The target is a peptidase A2 domain-containing protein.

Target sequence: MKIRLENGLPIVSLRIEYRDKKIELDNVLIDTGSSNTIIDADLAGDVGIEIDPIKGKAKRMYGVGGESELCYEQPVSRLKIDSKILEEFRLQLGITRETYGFDAILGSDYFISQKSIIDYKTYSIK

Starting binder sequence: MHHPINFVGVVYIAIRNNPEGADFIVELGKRQLIRRIIKWAEEEKGIKFSEKEKREITRESGDALQVIMNAVKNGDMKLAIKDAKELAYKVANR

The two are predicted to dock like this:
């Protein structure tokens, strides 16, 4: 992934694949201050990630200062982000486009699980 | 997708399992229901809506989607299914 700075924020473009569908996300915030990865619910729906009524749970996601937003957390099997296959991943569905203008927020759970490097020297994620 | 109405049942079960998140689940439900309806209408009529048309359909359907989801929240699934069918046919016959 190549990092762009937009208003001082690290933004990437990435591809999500799920089952037989794929979608390109052009406005993804890199946020190591977030413990969880959130995808916009409309875009998740476009790639076929739908509400799981059994395994899913409505959860509050807390930020610095105690502010919170609701997300719908559910396990997603074999989620592919660019070249990385996540066999089982607890994904958050949120309203990030209307709330923040982002297609998704890529959080610490992704970087830890994938052992990724955020390289601000080369502006890339490895 | 021959049965977009099956999705109202998904929303109902999700709300039952997460009552404190019901209003948020309704918001997600509206977004995913209208997407299913649009896709069903395209397949039913053999047409493709432009992205502009999809946004317009979504905007115009807002009140109907809220009525459907209020019925789901109240457990009136007979009404929710009826209203979802009506919206689906309205979109298909635009």
């Amino acid at each position: 992934m190549k990092i762009r700075l937009e208003n001082g924020l690290p933004i990437v473009s990435l591809r999500i694949e799920y089952r037989d569908k794929k979608i390109e996300l052009d406005n993804v915030l890199i946020d190591t201050g977030s413990s969880n990865t959130i995808i916009d619910a409309d875009l998740a729906g476009d790639v076929g990630i739908e509400i799981d009524p059994i395994k899913g749970k409505a959860k509050r996601m807390y930020g610095v200062g105690g502010e919170s937003e609701l997300c719908y957390e559910q396990p997603v099997s074999r989620l592919k982000i660019d070249s990385k296959i996540l066999e089982e991943f607890r994904l958050q569905l949120g309203i990030t486009r209307e709330t923040y203008g982002f297609d998704a927020i890529l959080g610490s759970d992704y970087f830890i699980s994938q052992k990724s490097i955020i390289d601000y020297k080369t502006y890339s994620i490895k | 997708m021959h049965h977009p109405i099956n999705f109202v049942g998904v929303v109902y079960i999700a709300i039952r399992n997460n009552p404190e998140g019901a209003d948020f689940i309704v918001e997600l439900g509206k977004r995913q229901l209208i997407r299913r309806i649009i896709k069903w209408a395209e397949e039913e009529k053999g047409i493709k809506f432009s992205e502009k048309e999809k946004r317009e359909i979504t905007r115009e359907s807002g009140d109907a989607l809220q009525v459907i989801m209020n019925a789901v929240k109240n457990g009136d699934m007979k009404l929710a299914i009826k209203d979802a069918k009506e919206l689906a046919y309205k979109v298909a016959n635009r």

All structures and outcomes described here are computed predictions, and none has been verified by measurement.

## Round 1: F24I and Q32M

For binding to the target, F24I with Q32M is predicted to be inconsequential. In binder helix 2, Ile24 keeps the phenylalanine's contacts with target Leu70, Cys71 and Ile95 but loses Tyr72. Met32 gives up the glutamine's hydrogen bonds to the target backbone at Ile49 and Ile51 and rests against Glu50 and Ile51, which may compensate. The starting design remains the running best.

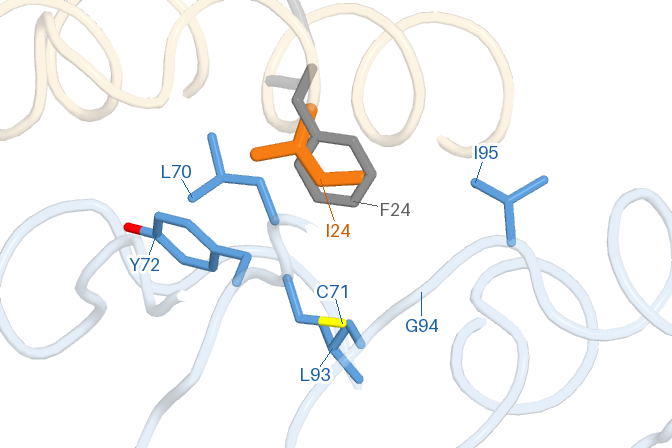
F24I near target Leu70, Cys71, Tyr72 and Ile95, with the old side chain gray, the new one orange and target residues blue. In every panel, a dashed line is a polar contact in that particular model; some don't hold up in repeat predictions, and the text doesn't count them.

## Round 2: G21E

Benchmarked against the running best, the G21E variant ranks higher for predicted binding. Gly21, in a binder loop, only grazes target Ala58, whereas glutamate lies against both Ala58 and Leu70. It forms no salt bridge, so added packing is the likelier benefit. Binder Phe7 also reaches target Glu50, and binder Gln32 gains a hydrogen bond to the backbone of target Ala41. G21E is carried forward.

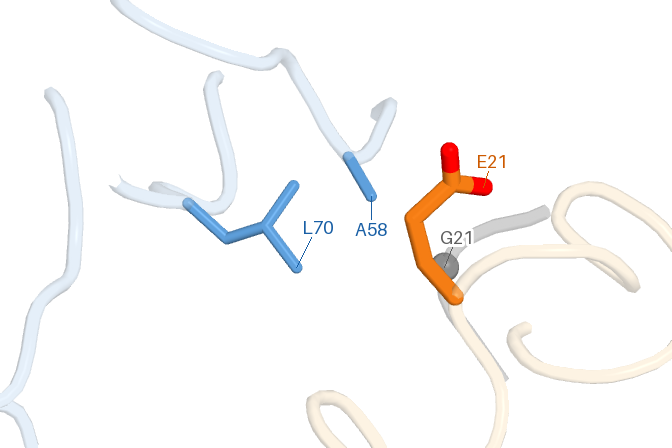
G21E beside target Ala58 and Leu70.

## Round 3: N18W and R36Q

What N18W and R36Q do together is sharply reduce predicted binding. In the binder loop, Asn18 hydrogen-bonds to the backbone of target Ala58, while tryptophan bonds to that of Gly56 instead. In helix 2, Gln36 replaces the arginine's salt bridge to target Glu50 with a hydrogen bond. Either change could be responsible, and neither is kept.

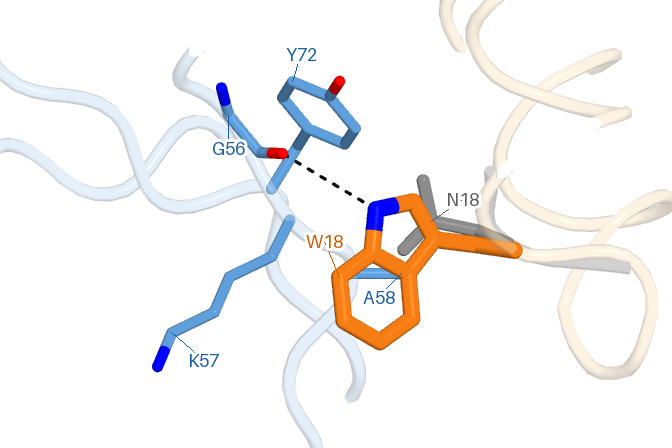
N18W with target Gly56, Lys57 and Ala58.

## Round 4: F24L and Q32V

If the binder takes on F24L and Q32V, its engagement with the target will likely be severely impaired. Binder Phe24 spans target Leu70, Cys71, Tyr72 and Ile95, but leucine reaches only Leu70. The valine side chain cannot make the glutamine's hydrogen bonds to the target backbone and scarcely meets Ala41. The binder shifts on the target, perhaps because both side chains shrink at once, and the pair is dropped.

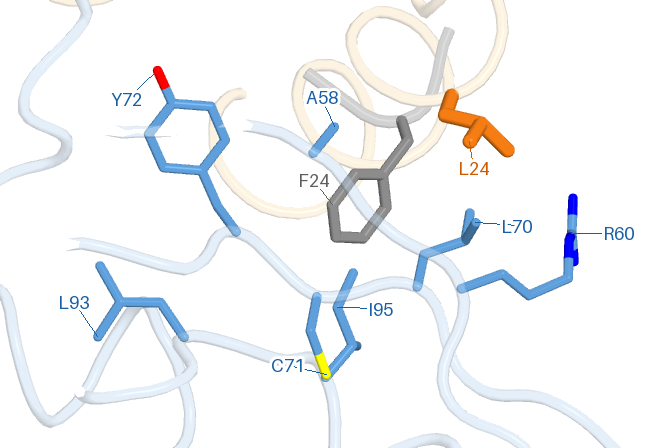
F24L among target Leu70, Cys71, Tyr72 and Ile95.

## Round 5: N18A

For binding to the target, N18A is predicted to be very harmful. Binder Asn18 lies against target Lys57 and Ala58 and hydrogen-bonds to the Ala58 backbone, while alanine makes no lasting contact. This single mutation suggests that the asparagine anchors the loop, consistent with the loss of the same bond in round 3. Asn18 stays.

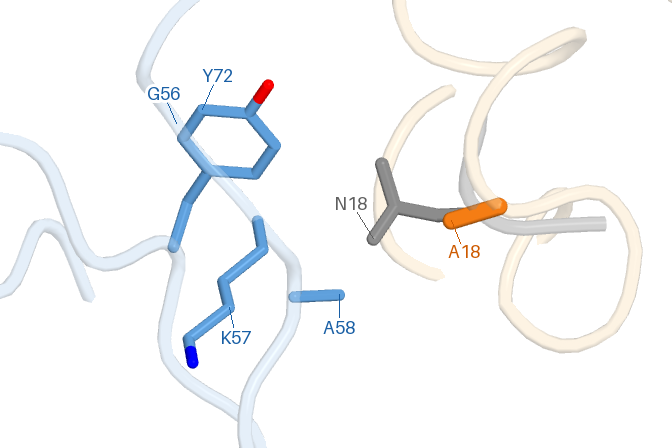
N18A near target Gly56, Lys57 and Ala58.

## Round 6: L28F and R36L

Against the running best, the variant with L28F and R36L ranks far lower for predicted binding. In helix 2, Phe28 adds target Ala41, Ile51, Leu93 and Gly94 to the leucine's contacts with Tyr72 and Ile95. However, binder Phe24 and Glu27 lose touch with Ile95, and Leu36 forfeits the salt bridge to target Glu50. Crowding by the ring, the lost charge or both may outweigh the extra packing. Neither mutation is kept.

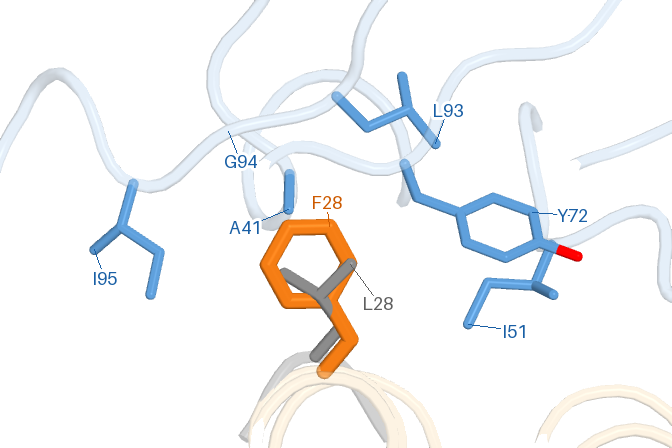
L28F among target Ala41, Ile51, Tyr72, Leu93 and Ile95.

## Round 7: R31T and K39D

The effect of R31T with K39D is to reduce predicted binding greatly. In helix 2, Arg31 forms salt bridges with target Asp42 and Glu98, whereas threonine merely touches Asp42. Asp39 removes a positive charge close to target Lys21 but finds no stable partner. The lost bridges are the likelier cause, although this pair cannot isolate them. Both mutations are discarded.

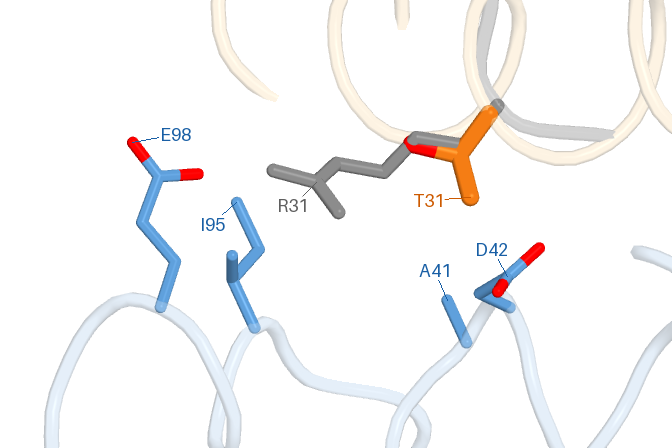
R31T with target Asp42, Ile95 and Glu98.

## Round 8: I25P and R31D

If the binder takes on I25P and R31D, its engagement is expected to be greatly impaired. The variant cannot be placed reliably on the target, so its contacts are unknown. Proline may distort helix 2 where binder Ile25 meets target Tyr72, and aspartate would likely repel the arginine's former partners, Asp42 and Glu98. The running best is unchanged.

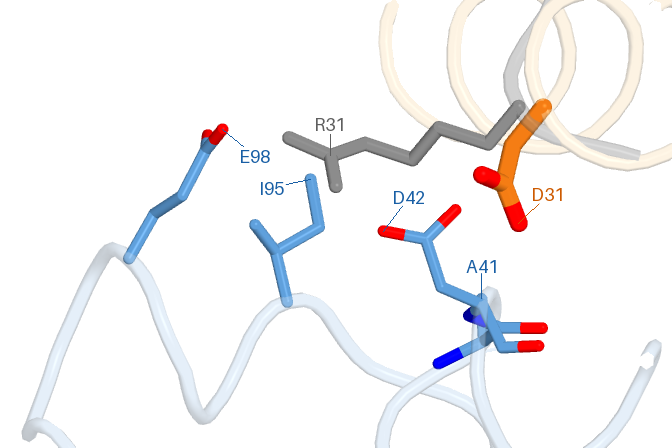
R31D laid onto the earlier design's pose, near target Asp42 and Glu98.

## Round 9: E21K and R35E

For binding to the target, E21K with R35E is predicted to be harmful. Binder Lys21 preserves the packing against target Ala58 and Leu70 and adds Lys59. In helix 2, Glu35 loses the arginine's salt bridges to target Asp42 and Asp46 and puts a negative charge beside Asp42. That reversal plausibly explains the decline, though it is not tested alone. Neither mutation is retained.

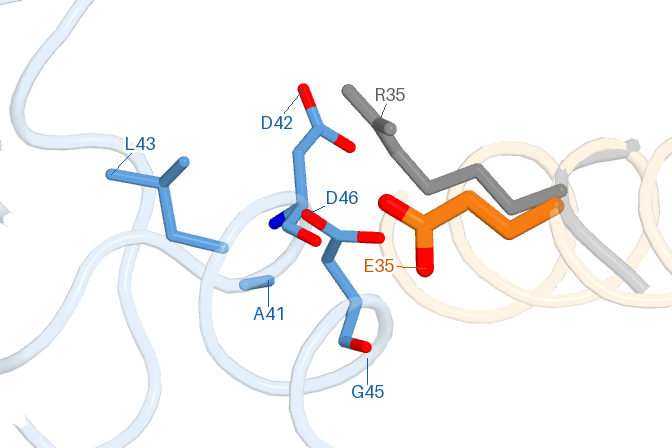
R35E beside target Asp42, Gly45 and Asp46.

## Round 10: R31N

Benchmarked against the running best, the R31N variant ranks far lower for computed binding. Asparagine still touches target Asp42 and hydrogen-bonds to it, but the salt bridges to Asp42 and Glu98 disappear. As with threonine, a short neutral side chain seems unable to replace the reach and charge of arginine at this acidic patch. Binder Arg31 stays.

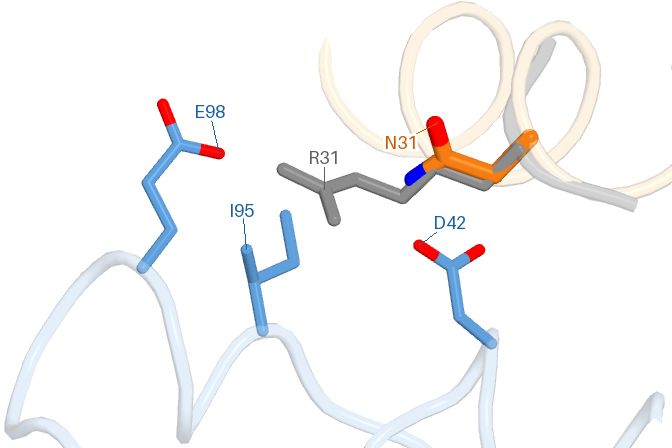
R31N near target Asp42, Ile95 and Glu98.

## Round 11: R36K and A84L

What R36K and A84L do together is boost predicted binding. Binder Lys36 keeps the arginine's packing and salt bridge with target Glu50, and position 84, in helix 4, has no persistent target contact before or after. Binder Gln32 trades packing against target Glu50 for Gly45. These small differences do not clearly explain the gain. Both mutations are carried forward.

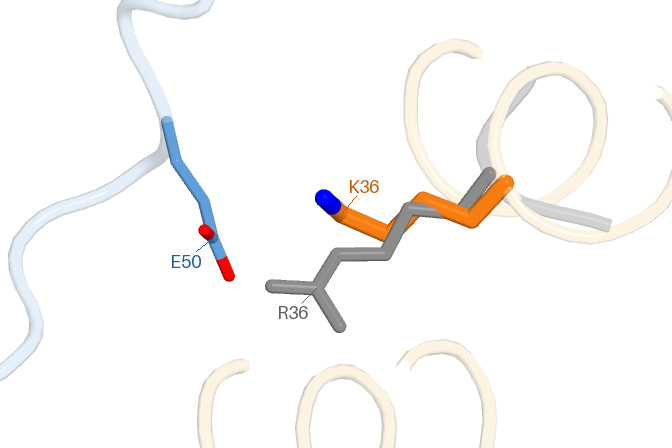
R36K beside target Glu50.

## Round 12: Q32E

If the binder takes on Q32E, its engagement with the target will likely be severely impaired. Binder Gln32 hydrogen-bonds to the target backbone at Ala41, Ile49 and Ile51. Glutamate is similar in shape but lacks the amide donor, loses these bonds and sits near the negative target Glu50. Because methionine also gives up the bonding in round 1 without a net penalty, the added charge probably matters. Gln32 stays.

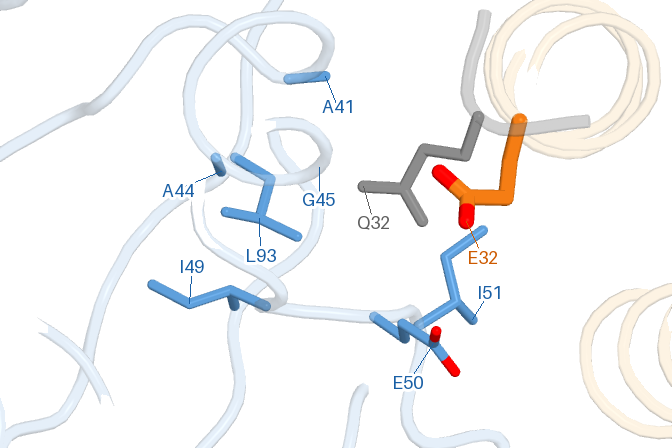
Q32E among target Ala41, Ile49, Glu50 and Ile51.

## Round 13: N6E and L79E

For binding to the target, N6E with L79E is predicted to be beneficial. Neither position, in helices 1 and 4 respectively, holds a stable target contact before or after. Elsewhere, binder Met1 now touches target Lys21 and binder His2 hydrogen-bonds to target Glu50, while some contacts lapse, including that of binder Phe24 with target Ile95. The benefit may be indirect and cannot be assigned to either mutation. Both are carried forward.

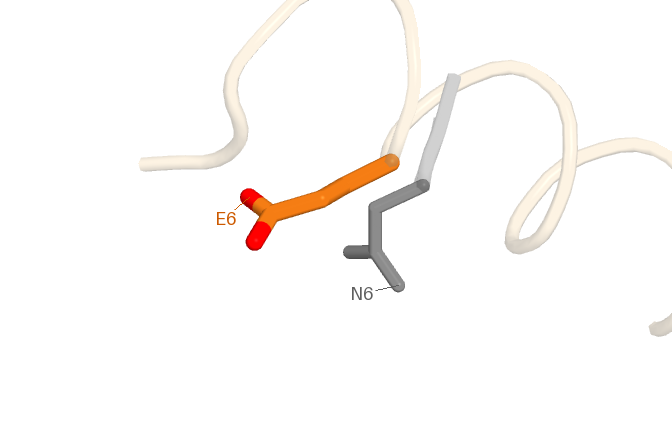
N6E, with no target residue close enough to be drawn.

## Round 14: H2R and R35N

Compared with the running best, the variant with H2R and R35N ranks lower for predicted binding. At the binder's N terminus, Arg2 loses the histidine's hydrogen bonds to target Glu50. Asn35 hydrogen-bonds to target Asp42 and Asp46 but gives up the salt bridge to Asp46, and binder Arg31 loses its bridge to Asp42. Both sites may contribute, and the pair is dropped.

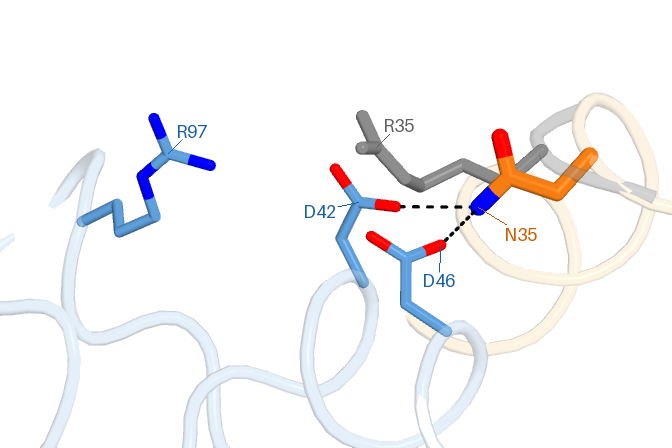
R35N with target Asp42, Asp46 and Arg97.

## Round 15: F24M

What F24M does is reduce predicted binding. Methionine keeps the ring's contacts with target Leu70, Cys71 and Tyr72 and also reaches Ala58. Meanwhile, binder Asn18 loses its hydrogen bond and packing with Ala58, and binder Glu21 parts from Leu70. The cost therefore seems to come from disturbing the neighboring loop. Phe24 stays.

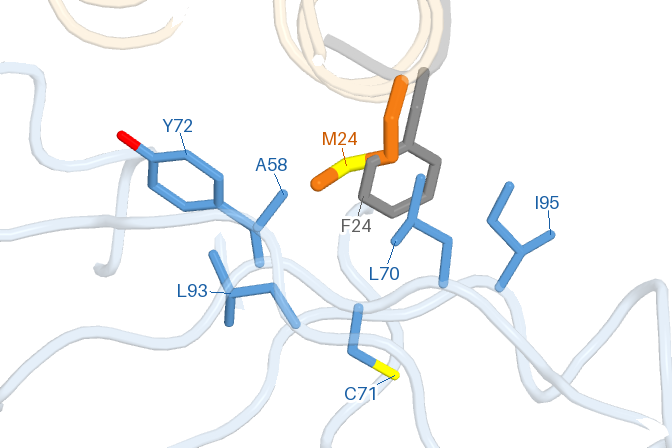
F24M near target Ala58, Leu70, Cys71 and Tyr72.

## Round 16: F7R

If the binder takes on F7R, its engagement is expected to be greatly impaired. In helix 1, arginine keeps the phenylalanine's contact with target Glu50 and adds a salt bridge. However, binder His2 loses its hydrogen bonds to Glu50, and binder Met1 leaves target Lys21. The arginine may displace the N terminus by competing for the same glutamate. F7R is not kept.

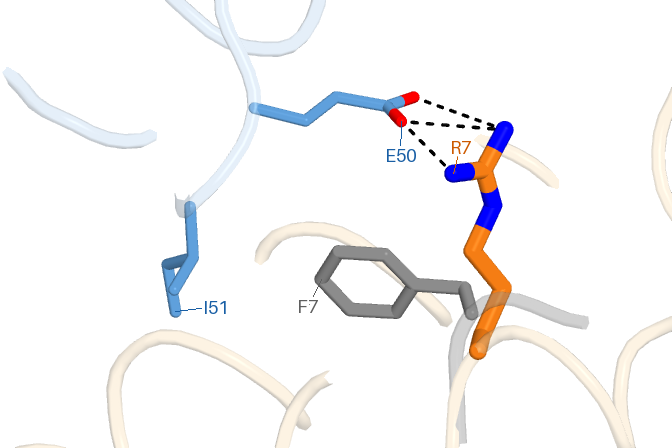
F7R beside target Glu50 and Ile51.

## The best design and what the target favors

The best design overall comes from round 13 and carries N6E, G21E, R36K, L79E and A84L. It ranks far above the starting design for predicted binding, and its interface is modelled with confidence.

Final binder sequence: MHHPIEFVGVVYIAIRNNPEEADFIVELGKRQLIRKIIKWAEEEKGIKFSEKEKREITRESGDALQVIMNAVKNGDMKEAIKDLKELAYKVANR

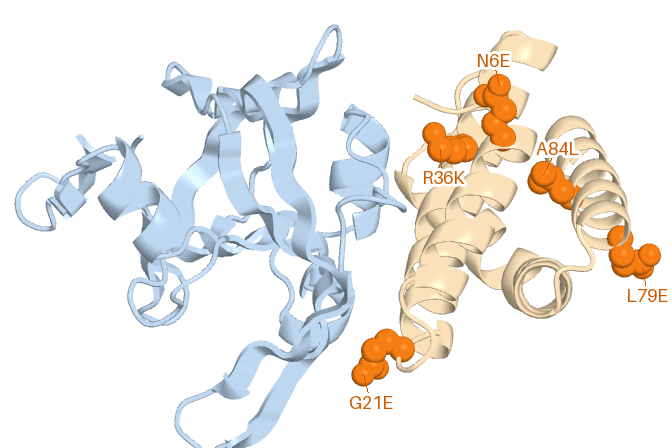
The final complex, with the target pale blue, the binder pale orange and side chains that differ from the start as orange spheres.

The predictions favor long, positive side chains where binder helix 2 faces the target's acids: Arg31 at Asp42 and Glu98, Arg35 at Asp46, and lysine or arginine at position 36 against Glu50. The evidence is firmest for Arg31, the only one of these mutated alone. They also favor neutral amides that hydrogen-bond to the target backbone, namely binder Asn18 and Gln32.

For packing, the favored binder sets Phe24, Ile25 and Leu28 against the target surface around Tyr72, and a side chain such as glutamate at position 21 against target Ala58 and Leu70. Binder Val10, Ile13 and Ala14 cover target Pro53, but remain untested.

The predictions argue against acidic residues at binder position 32 and probably at 31 and 35, against shortening Arg31, and against replacing Asn18. They also caution against gaining a contact at a neighbor's expense, as methionine at position 24 and arginine at position 7 appear to do.